The starting design was a 115-residue nanobody set against a bacterial antibiotic biosynthesis monooxygenase. It lay across a helical stretch of the target and the adjoining loop, using its three complementarity-determining regions (CDRs) and one face of its framework.

Target sequence: MLDDSTIVVIRYTALPDRVEEATAALAELIAIVVREEEDCIGITMHAALDDPAQILLWEEWTSREAYQGPHMQTPHLRAFIDRAAERFAGPPEITFWARTAEAMPE

Starting nanobody: EVQLVESGGGLVQTGDSLRLSCAASGSISSNYVVAWFRQAPGKQRELVARVTSDGDTYYADFAKVRFTISRDTAKQTVYLQMSSLRPEDTAVYYCAVFGFDGAYWGQGTQVTVSS

Computed backbone of the complex, before any changes:
Amino acid sequence: MLDDSTIVVIRYTALPDRVEEATAALAELIAIVVREEEDCIGITMHAALDDPAQILLWEEWTSREAYQGPHMQTPHLRAFIDRAAERFAGPPEITFWARTAEAMPE
Amino acid sequence: EVQLVESGGGLVQTGDSLRLSCAASGSISSNYVVAWFRQAPGKQRELVARVTSDGDTYYADFAKVRFTISRDTAKQTVYLQMSSLRPEDTAVYYCAVFGFDGAYWGQGTQVTVSS
């Protein structure tokens, strides 16, 4: 039986003239989240190979409730949200997943 | 849960004014940002203006002089007052809420400005 962690998949679309700024703002945010929030196990950030304005975050959290509760009340996330419309072409798509299998090389 | 309904679009002439409304059901007073975006045919979506829960405003350069965003917290409604409209303002206008509990978009309202 795999662990009880929650995977949060987040998709952003940066404004076309703000891709570097949006990417830098997200990189700064996720560094703060991983450093300051004990319930965040890790985050990887990705750009679509064919369109660098399409950004995907793969996040692992101890629980869905940790993401949706205390994380949502942090001053760093609030500060990011206040400026998000200036950098992104809309709010992100957020979905929640359970890890059900894992295969790793020996 | 928040549902957004835009209204106030239509066909107008160059130089006219329009007031767009974005009404929300549910609570948006918990430090959400409300933004207006627009998308013309064949073009990418662009920010028009946004307002924070504290009332702080930001405008795209094309909107700074001619458009005013405002919010009526008691009615949970955000407005976009557009004046001196031009044919290049023709687009579908969308409101969006940037918040913690998900992404919310309205269905959009068409603004068409004839010469």

All structures and binding effects described here were computed rather than measured. Residues are numbered sequentially along each chain, not by an antibody scheme.

The nanobody's CDR1 met target Arg78 and Ile81, while CDR2 faced the acidic Asp82 and Glu86. CDR3 reached from target Met72 to Pro91, and framework residues Phe37, Leu47 and Trp105 covered the surface between target Ala85 and Pro91. Each design was made from the best one so far, called the parent, and compared with it.

## Design 1: Asn31His

Asn31, in CDR1, lay against target Arg78 and hydrogen-bonded to it. In our computational screen, Asn31His was predicted to leave binding about the same. The histidine touched target Arg78 and Ile81 and hydrogen-bonded to Asp82 instead, while binder Phe37 picked up target Phe88. Trading one hydrogen bond for another may have brought little net gain, and the parent was kept.

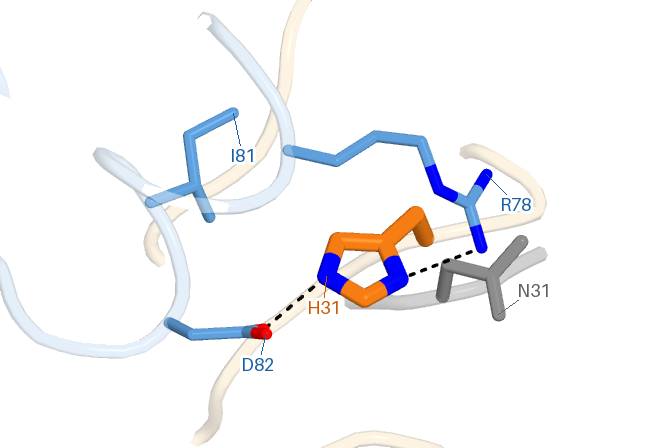
Asn31His beside target Arg78, Ile81 and Asp82, with the old side chain in gray, the new one in orange and target residues in blue. In every panel, a dashed line is a polar contact in that particular model; a bond that most other predictions lack is treated as absent in the text.

## Design 2: Thr52Tyr

Thr52, in CDR2, rested against target Asp82. The Thr52Tyr change seemed to hurt predicted binding severely. The variant could not be placed reliably on the target, so its contacts were unknown. A large aromatic ring may not have fitted where threonine sat close to the helix. The mutation was dropped.

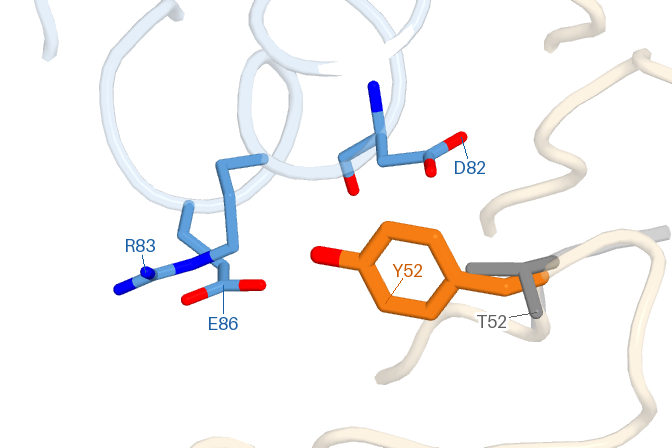
Thr52Tyr laid onto the earlier design's pose, with target Asp82, Arg83 and Glu86.

## Design 3: Ala35Leu + Arg50Gln

Ala35, in CDR1, only grazed target Ala85. Arg50, in CDR2, lay against that alanine and formed a salt bridge with target Glu86, though it also came near the like-charged Arg83. Against the parent, this variant was predicted to bind far more weakly, and it had no dependable pose. Loss of the salt bridge or crowding by leucine could have been responsible. Neither mutation was kept.

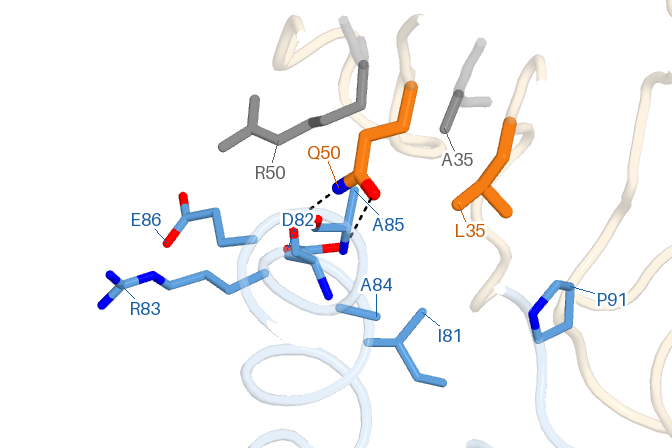
Ala35Leu + Arg50Gln, with target residues including Asp82, Arg83, Ala85 and Glu86.

## Design 4: Gly99Leu

Gly99, in CDR3, brushed target Ile81. Our screen predicted that Gly99Leu would weaken binding. The leucine found no lasting partner on the target, although binder Asp54 gained a salt bridge with target Arg78. Glycine allows backbone angles that leucine disfavors, and the loop may have needed them. The parent stood.

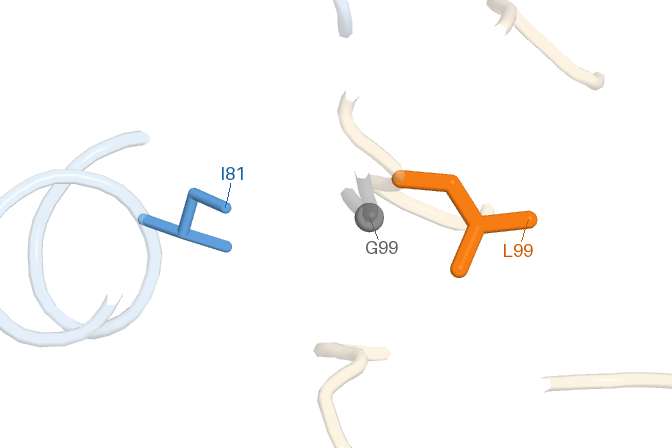
Gly99Leu near target Ile81.

## Design 5: Phe98Glu

Phe98, in CDR3, covered target Ala84, Ala85, Gly90 and Pro91, where the helix gives way to the loop. The Phe98Glu change appeared very damaging in the prediction, and no credible complex emerged. This nonpolar patch offers no charged partner, so burying a carboxylate there would probably be costly. Phenylalanine was retained.

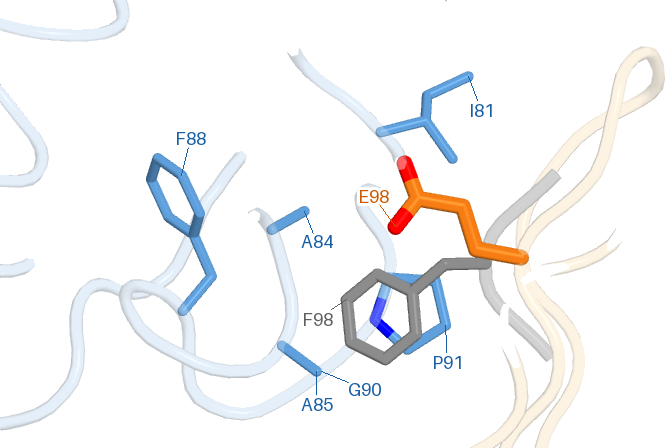
Phe98Glu laid onto the earlier design's pose, with target residues including Ala84, Ala85, Gly90 and Pro91.

## Design 6: Arg50Leu

Binder Arg50 touched target Ala85 and paired with Glu86, close to Arg83. Compared with the parent, Arg50Leu was expected to bind much more weakly. Its position on the target was uncertain. As with glutamine in design 3, the positive charge was gone, suggesting that attraction to Glu86 outweighed any repulsion from Arg83. Arginine stayed.

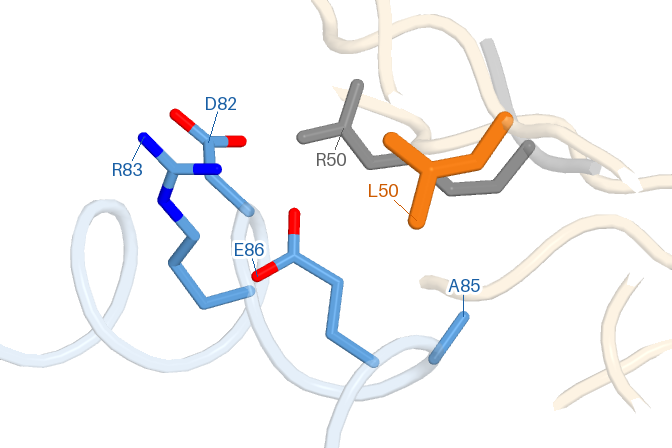
Arg50Leu with target Asp82, Arg83, Ala85 and Glu86.

## Design 7: Asn31His + Val33Thr

In CDR1, Asn31 hydrogen-bonded to target Arg78, and Val33 leaned on target Ile81. In the screen, Asn31His + Val33Thr was predicted to strengthen binding. His31 touched target Arg78 and Ile81 and hydrogen-bonded to Asp82 and the Arg78 backbone. Thr33 kept the Ile81 contact and added a hydrogen bond to its backbone, while binder Phe100 lost target Met72, Leu77 and Ile81.

Threonine is about the size of valine but carries a hydroxyl, which plausibly suited this partly polar site. Since Asn31His alone had made little difference, the gain appeared to need Thr33, by itself or together with the histidine. This design became the parent.

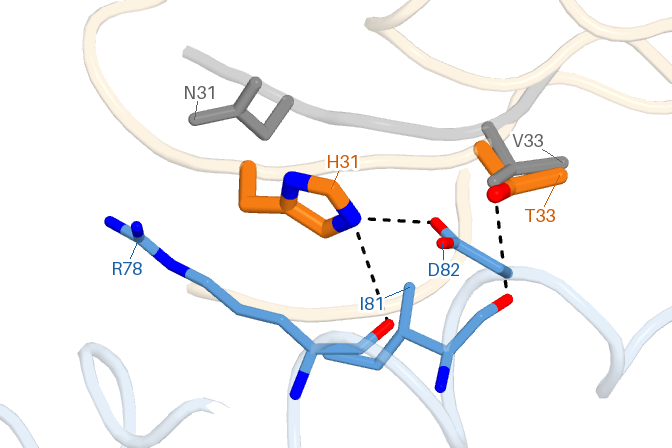
Asn31His + Val33Thr with target Arg78, Ile81 and Asp82.

## Design 8: Phe98Leu + Ala103Trp

Binder Phe98 lay over target Ala84, Ala85, Gly90 and Pro91, while Ala103, also in CDR3, now only skimmed target Pro91 and Pro92. The double change seemed to hurt greatly in the model, which yielded no trustworthy pose. Leucine may have covered the patch poorly, or tryptophan may have crowded the prolines. The effects could not be separated, and both mutations were discarded.

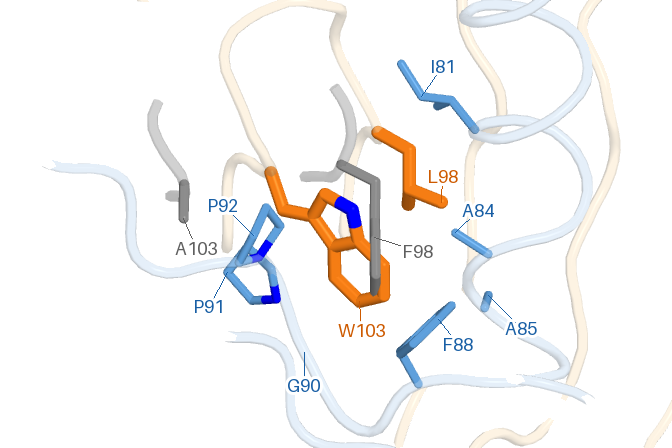
Phe98Leu + Ala103Trp, with target residues including Ala84, Ala85, Gly90, Pro91 and Pro92.

## Design 9: Phe98Asp

The ring of binder Phe98 spanned the target patch of Ala84, Ala85, Gly90 and Pro91. Relative to the parent, Phe98Asp was predicted to bind far more weakly, and it could not be positioned with confidence. Like glutamate, aspartate probably gave up the ring's coverage while bringing charge to a nonpolar surface. It was not adopted.

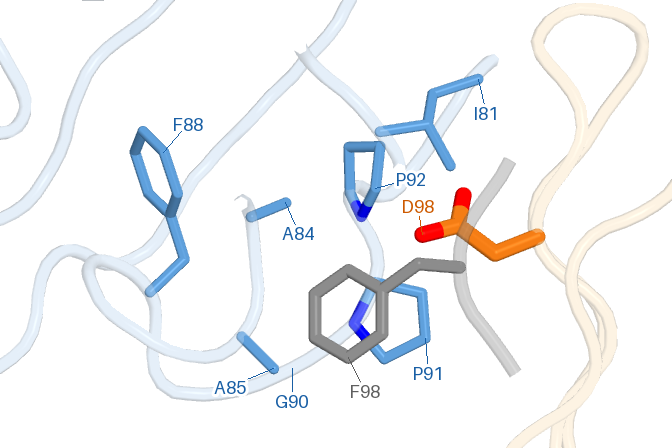
Phe98Asp, with target residues including Ala84, Ala85, Gly90 and Pro91.

## Design 10: Val97Pro

Val97, at the base of CDR3, made only marginal contact with target Pro91. Our calculations predicted that Val97Pro would weaken binding. The proline was equally peripheral, but binder His31 lost target Ile81, and Thr33 traded its hydrogen bond to the Ile81 backbone for one to Asp82. Proline may have distorted the binder's backbone and shifted CDR1 indirectly. Valine remained.

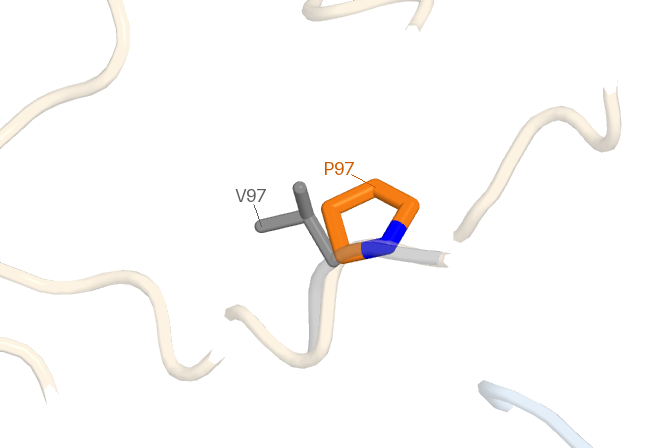
Val97Pro, with no target residue close enough to be drawn.

## Design 11: Ala103Thr

Binder Ala103 sat at the fringe of target Pro91 and Pro92. The Ala103Thr change seemed to do considerable harm to predicted binding. Threonine only grazed Pro92, and binder Thr33 lost both its packing and its hydrogen bond with target Ile81, although Phe100 regained target Met72. A branched side chain here may have nudged the nanobody out of position. The parent was kept.

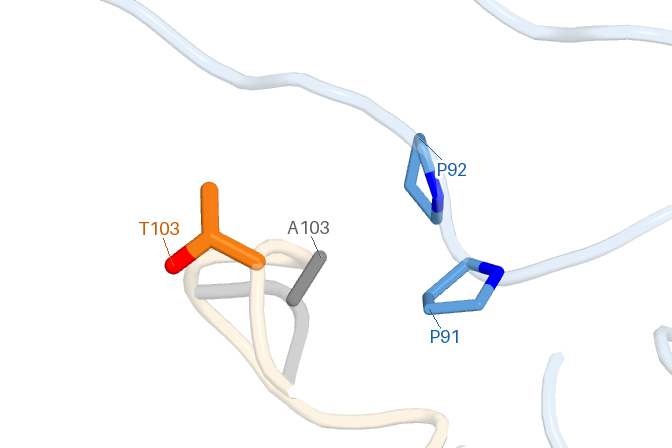
Ala103Thr beside target Pro91 and Pro92.

## Design 12: Val34Met

Val34, in CDR1, had no persistent contact with the target. Set against the parent, Val34Met was expected to bind much more weakly. Methionine also stayed clear of the target. Binder Thr33 no longer rested against target Ile81, while Phe100 recovered target Met72, Leu77 and Ile81. These shifts did not explain so large an effect, though altered packing within the nanobody might. The mutation was dropped.

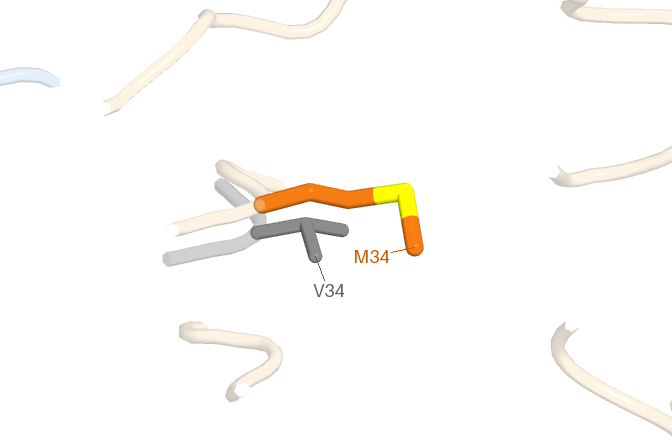
Val34Met, with no target residue near enough to be shown.

## Design 13: Ala103Gly

The small side chain of binder Ala103 lightly touched target Pro91 and Pro92. In our screen, Ala103Gly was predicted to strengthen binding. Glycine remained marginal to both prolines, but binder Phe100 settled against target Met72, Leu77 and Arg78. Binder His31 lost its hydrogen bond to the Arg78 backbone, and Ala96 lost target Pro91. Less bulk or a freer backbone may have let CDR3 seat better, consistent with the poor predictions for variants carrying threonine or tryptophan here. This design became the parent.

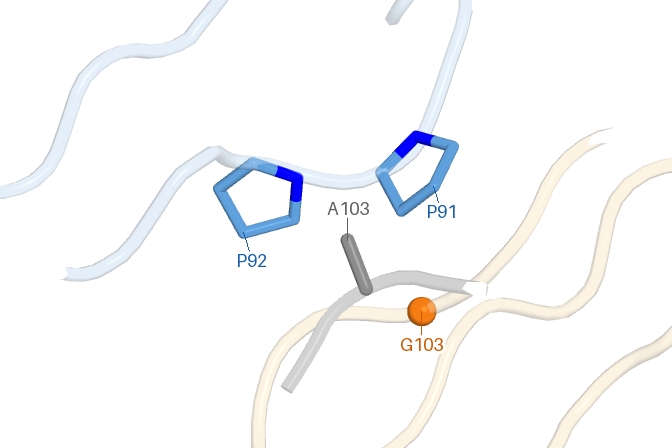
Ala103Gly beside target Pro91 and Pro92.

## Design 14: Phe100Pro

Phe100, in CDR3, lay against target Met72, Leu77, Arg78 and Ile81. The Phe100Pro change seemed to help predicted binding. Proline touched only Met72 and Ile81, and binder His31 regained its hydrogen bond to the Arg78 backbone. The ring's contacts had come and gone in earlier designs, and a more compact residue may have left CDR1 room to settle. The mutation was carried forward.

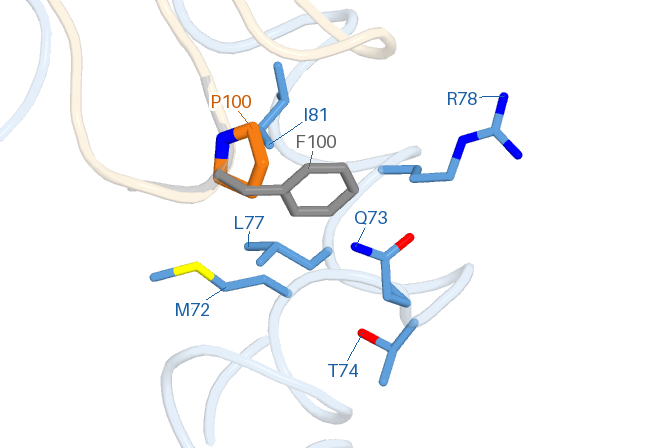
Phe100Pro, with target residues including Met72, Leu77, Arg78 and Ile81.

## Design 15: Pro100Thr

Binder Pro100 rested on target Met72 and Ile81. Compared with the parent, Pro100Thr was predicted to bind about equally well. Threonine kept Met72 and exchanged Ile81 for Leu77. This suggested that modest size mattered more here than proline's rigidity. With no clear gain, proline stayed.

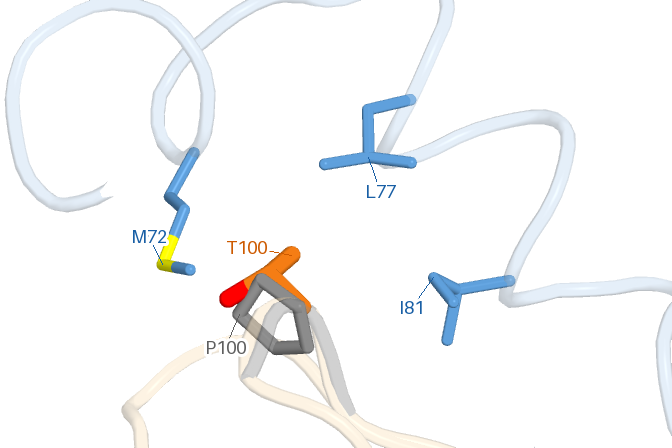
Pro100Thr with target Met72, Leu77 and Ile81.

## Design 16: Phe98Trp

Binder Phe98 still covered target Ala84, Ala85, Gly90 and Pro91. The screen predicted that Phe98Trp would weaken binding. Tryptophan kept all those partners and also reached target Phe88, so the contacts alone did not explain the decline. The larger ring may have fitted less comfortably, and it was not kept.

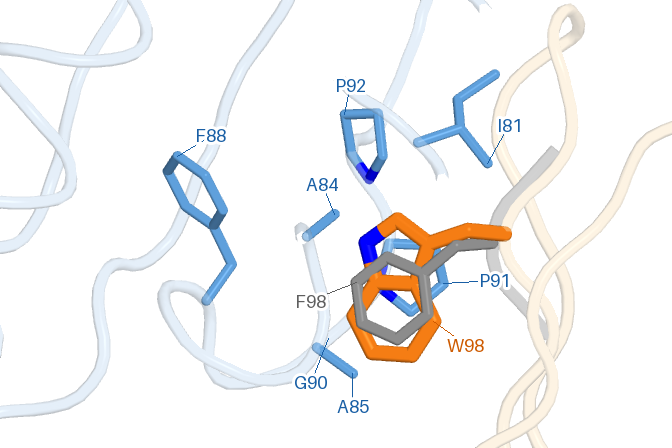
Phe98Trp, with target residues including Ala84, Ala85, Phe88, Gly90 and Pro91.

## Design 17: His31Lys + Asp101Glu

Binder His31 hydrogen-bonded to target Asp82 and the Arg78 backbone, while Asp101, in CDR3, touched target Met72. The paired change seemed to hurt in the prediction. Glu101 still met Met72, but Lys31 merely brushed Arg78, and binder Thr33 lost its hydrogen bond to the target Ile81 backbone. The lost CDR1 bonds, perhaps with repulsion between lysine and Arg78, offered a likely reason, though neither mutation was tested alone. The parent stood.

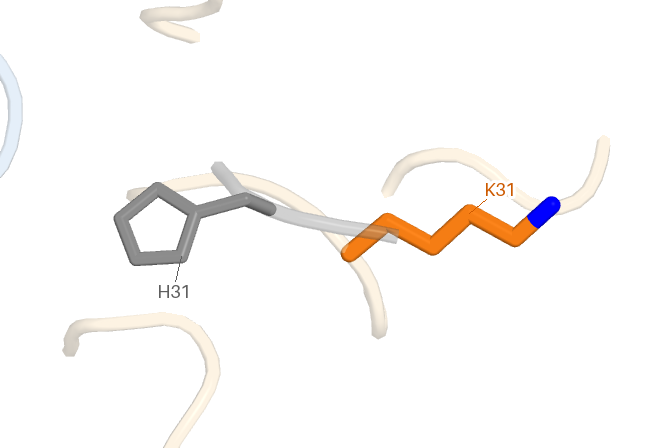
His31Lys with the old binder laid onto the new pose, and no target residue close enough to be drawn.

## Design 18: Phe98Val

Binder Phe98 bridged target Ala84 and Ala85 in the helix and Gly90 and Pro91 in the loop. Against the parent, Phe98Val was predicted to bind far more weakly. Valine reached only Pro91. Binder Phe37 gained target Gly90 but lost Leu15, and Thr33 lost its hydrogen bond to the target Ile81 backbone. Valine was nonpolar but apparently too short to span the patch, and it was discarded.

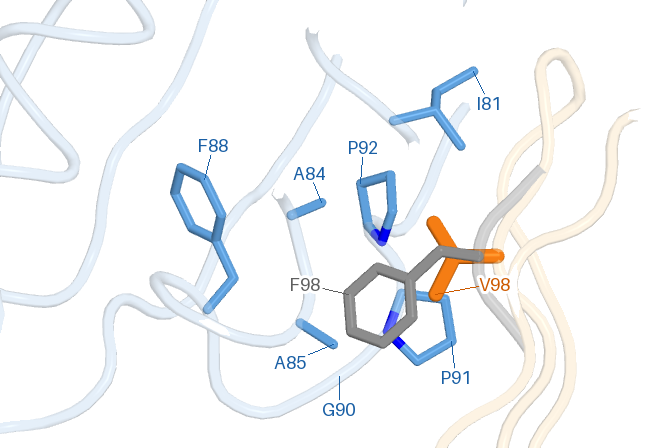
Phe98Val, with target residues including Ala84, Ala85, Gly90 and Pro91.

## Design 19: Thr52Lys

Binder Thr52 sat against target Asp82. In our computational screen, Thr52Lys was predicted to weaken binding. Lysine touched Asp82 without forming a salt bridge, and nearby binder Arg50 lost a hydrogen bond it had been making to the Asp82 backbone. Together with the tyrosine result, this suggested limited room for a larger side chain. Threonine was retained.

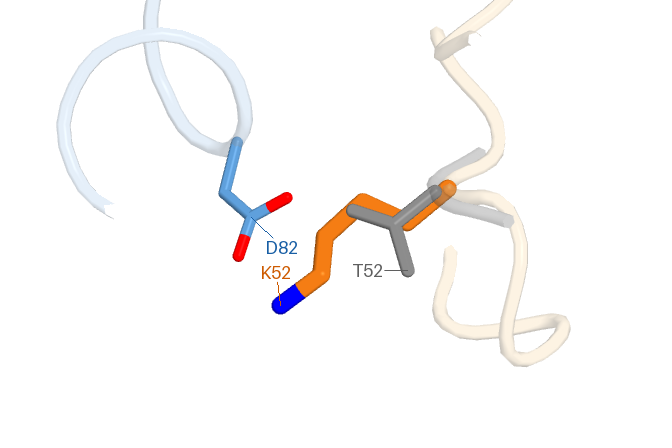
Thr52Lys beside target Asp82.

## What the target asked of a binder

The best overall was design 14, carrying Asn31His + Val33Thr + Phe100Pro + Ala103Gly. It was predicted to bind far better than the starting nanobody, through a confidently modelled interface.

Final nanobody: EVQLVESGGGLVQTGDSLRLSCAASGSISSHYTVAWFRQAPGKQRELVARVTSDGDTYYADFAKVRFTISRDTAKQTVYLQMSSLRPEDTAVYYCAVFGPDGGYWGQGTQVTVSS

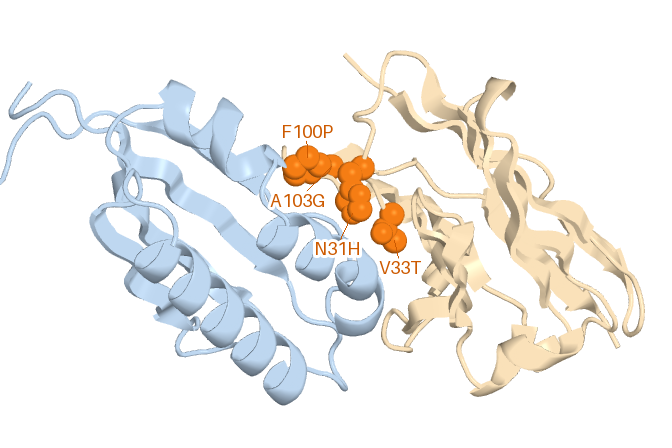
The final complex, with the target in pale blue, the binder in pale orange and side chains that differ from the start as orange spheres.

The predictions favored a binder anchored by phenylalanine at position 98, over target Ala84, Ala85, Gly90 and Pro91, and by arginine at 50, paired with target Glu86. Along the helix they favored histidine at 31 together with threonine at 33, hydrogen-bonding to target Asp82 and the backbones of Arg78 and Ile81. Binder Phe37, Gln44, Leu47, Tyr58 and Trp105 completed the surface but were never varied.

Elsewhere the predictions favored compact residues: threonine at binder position 52, glycine at 99 and 103, and proline or threonine at 100. They argued against acidic, smaller or larger replacements for Phe98, removing the charge of Arg50, and adding bulk at 52 or 103. They also favored leaving Val34 and Val97 alone, even though these residues made little or no contact with the target.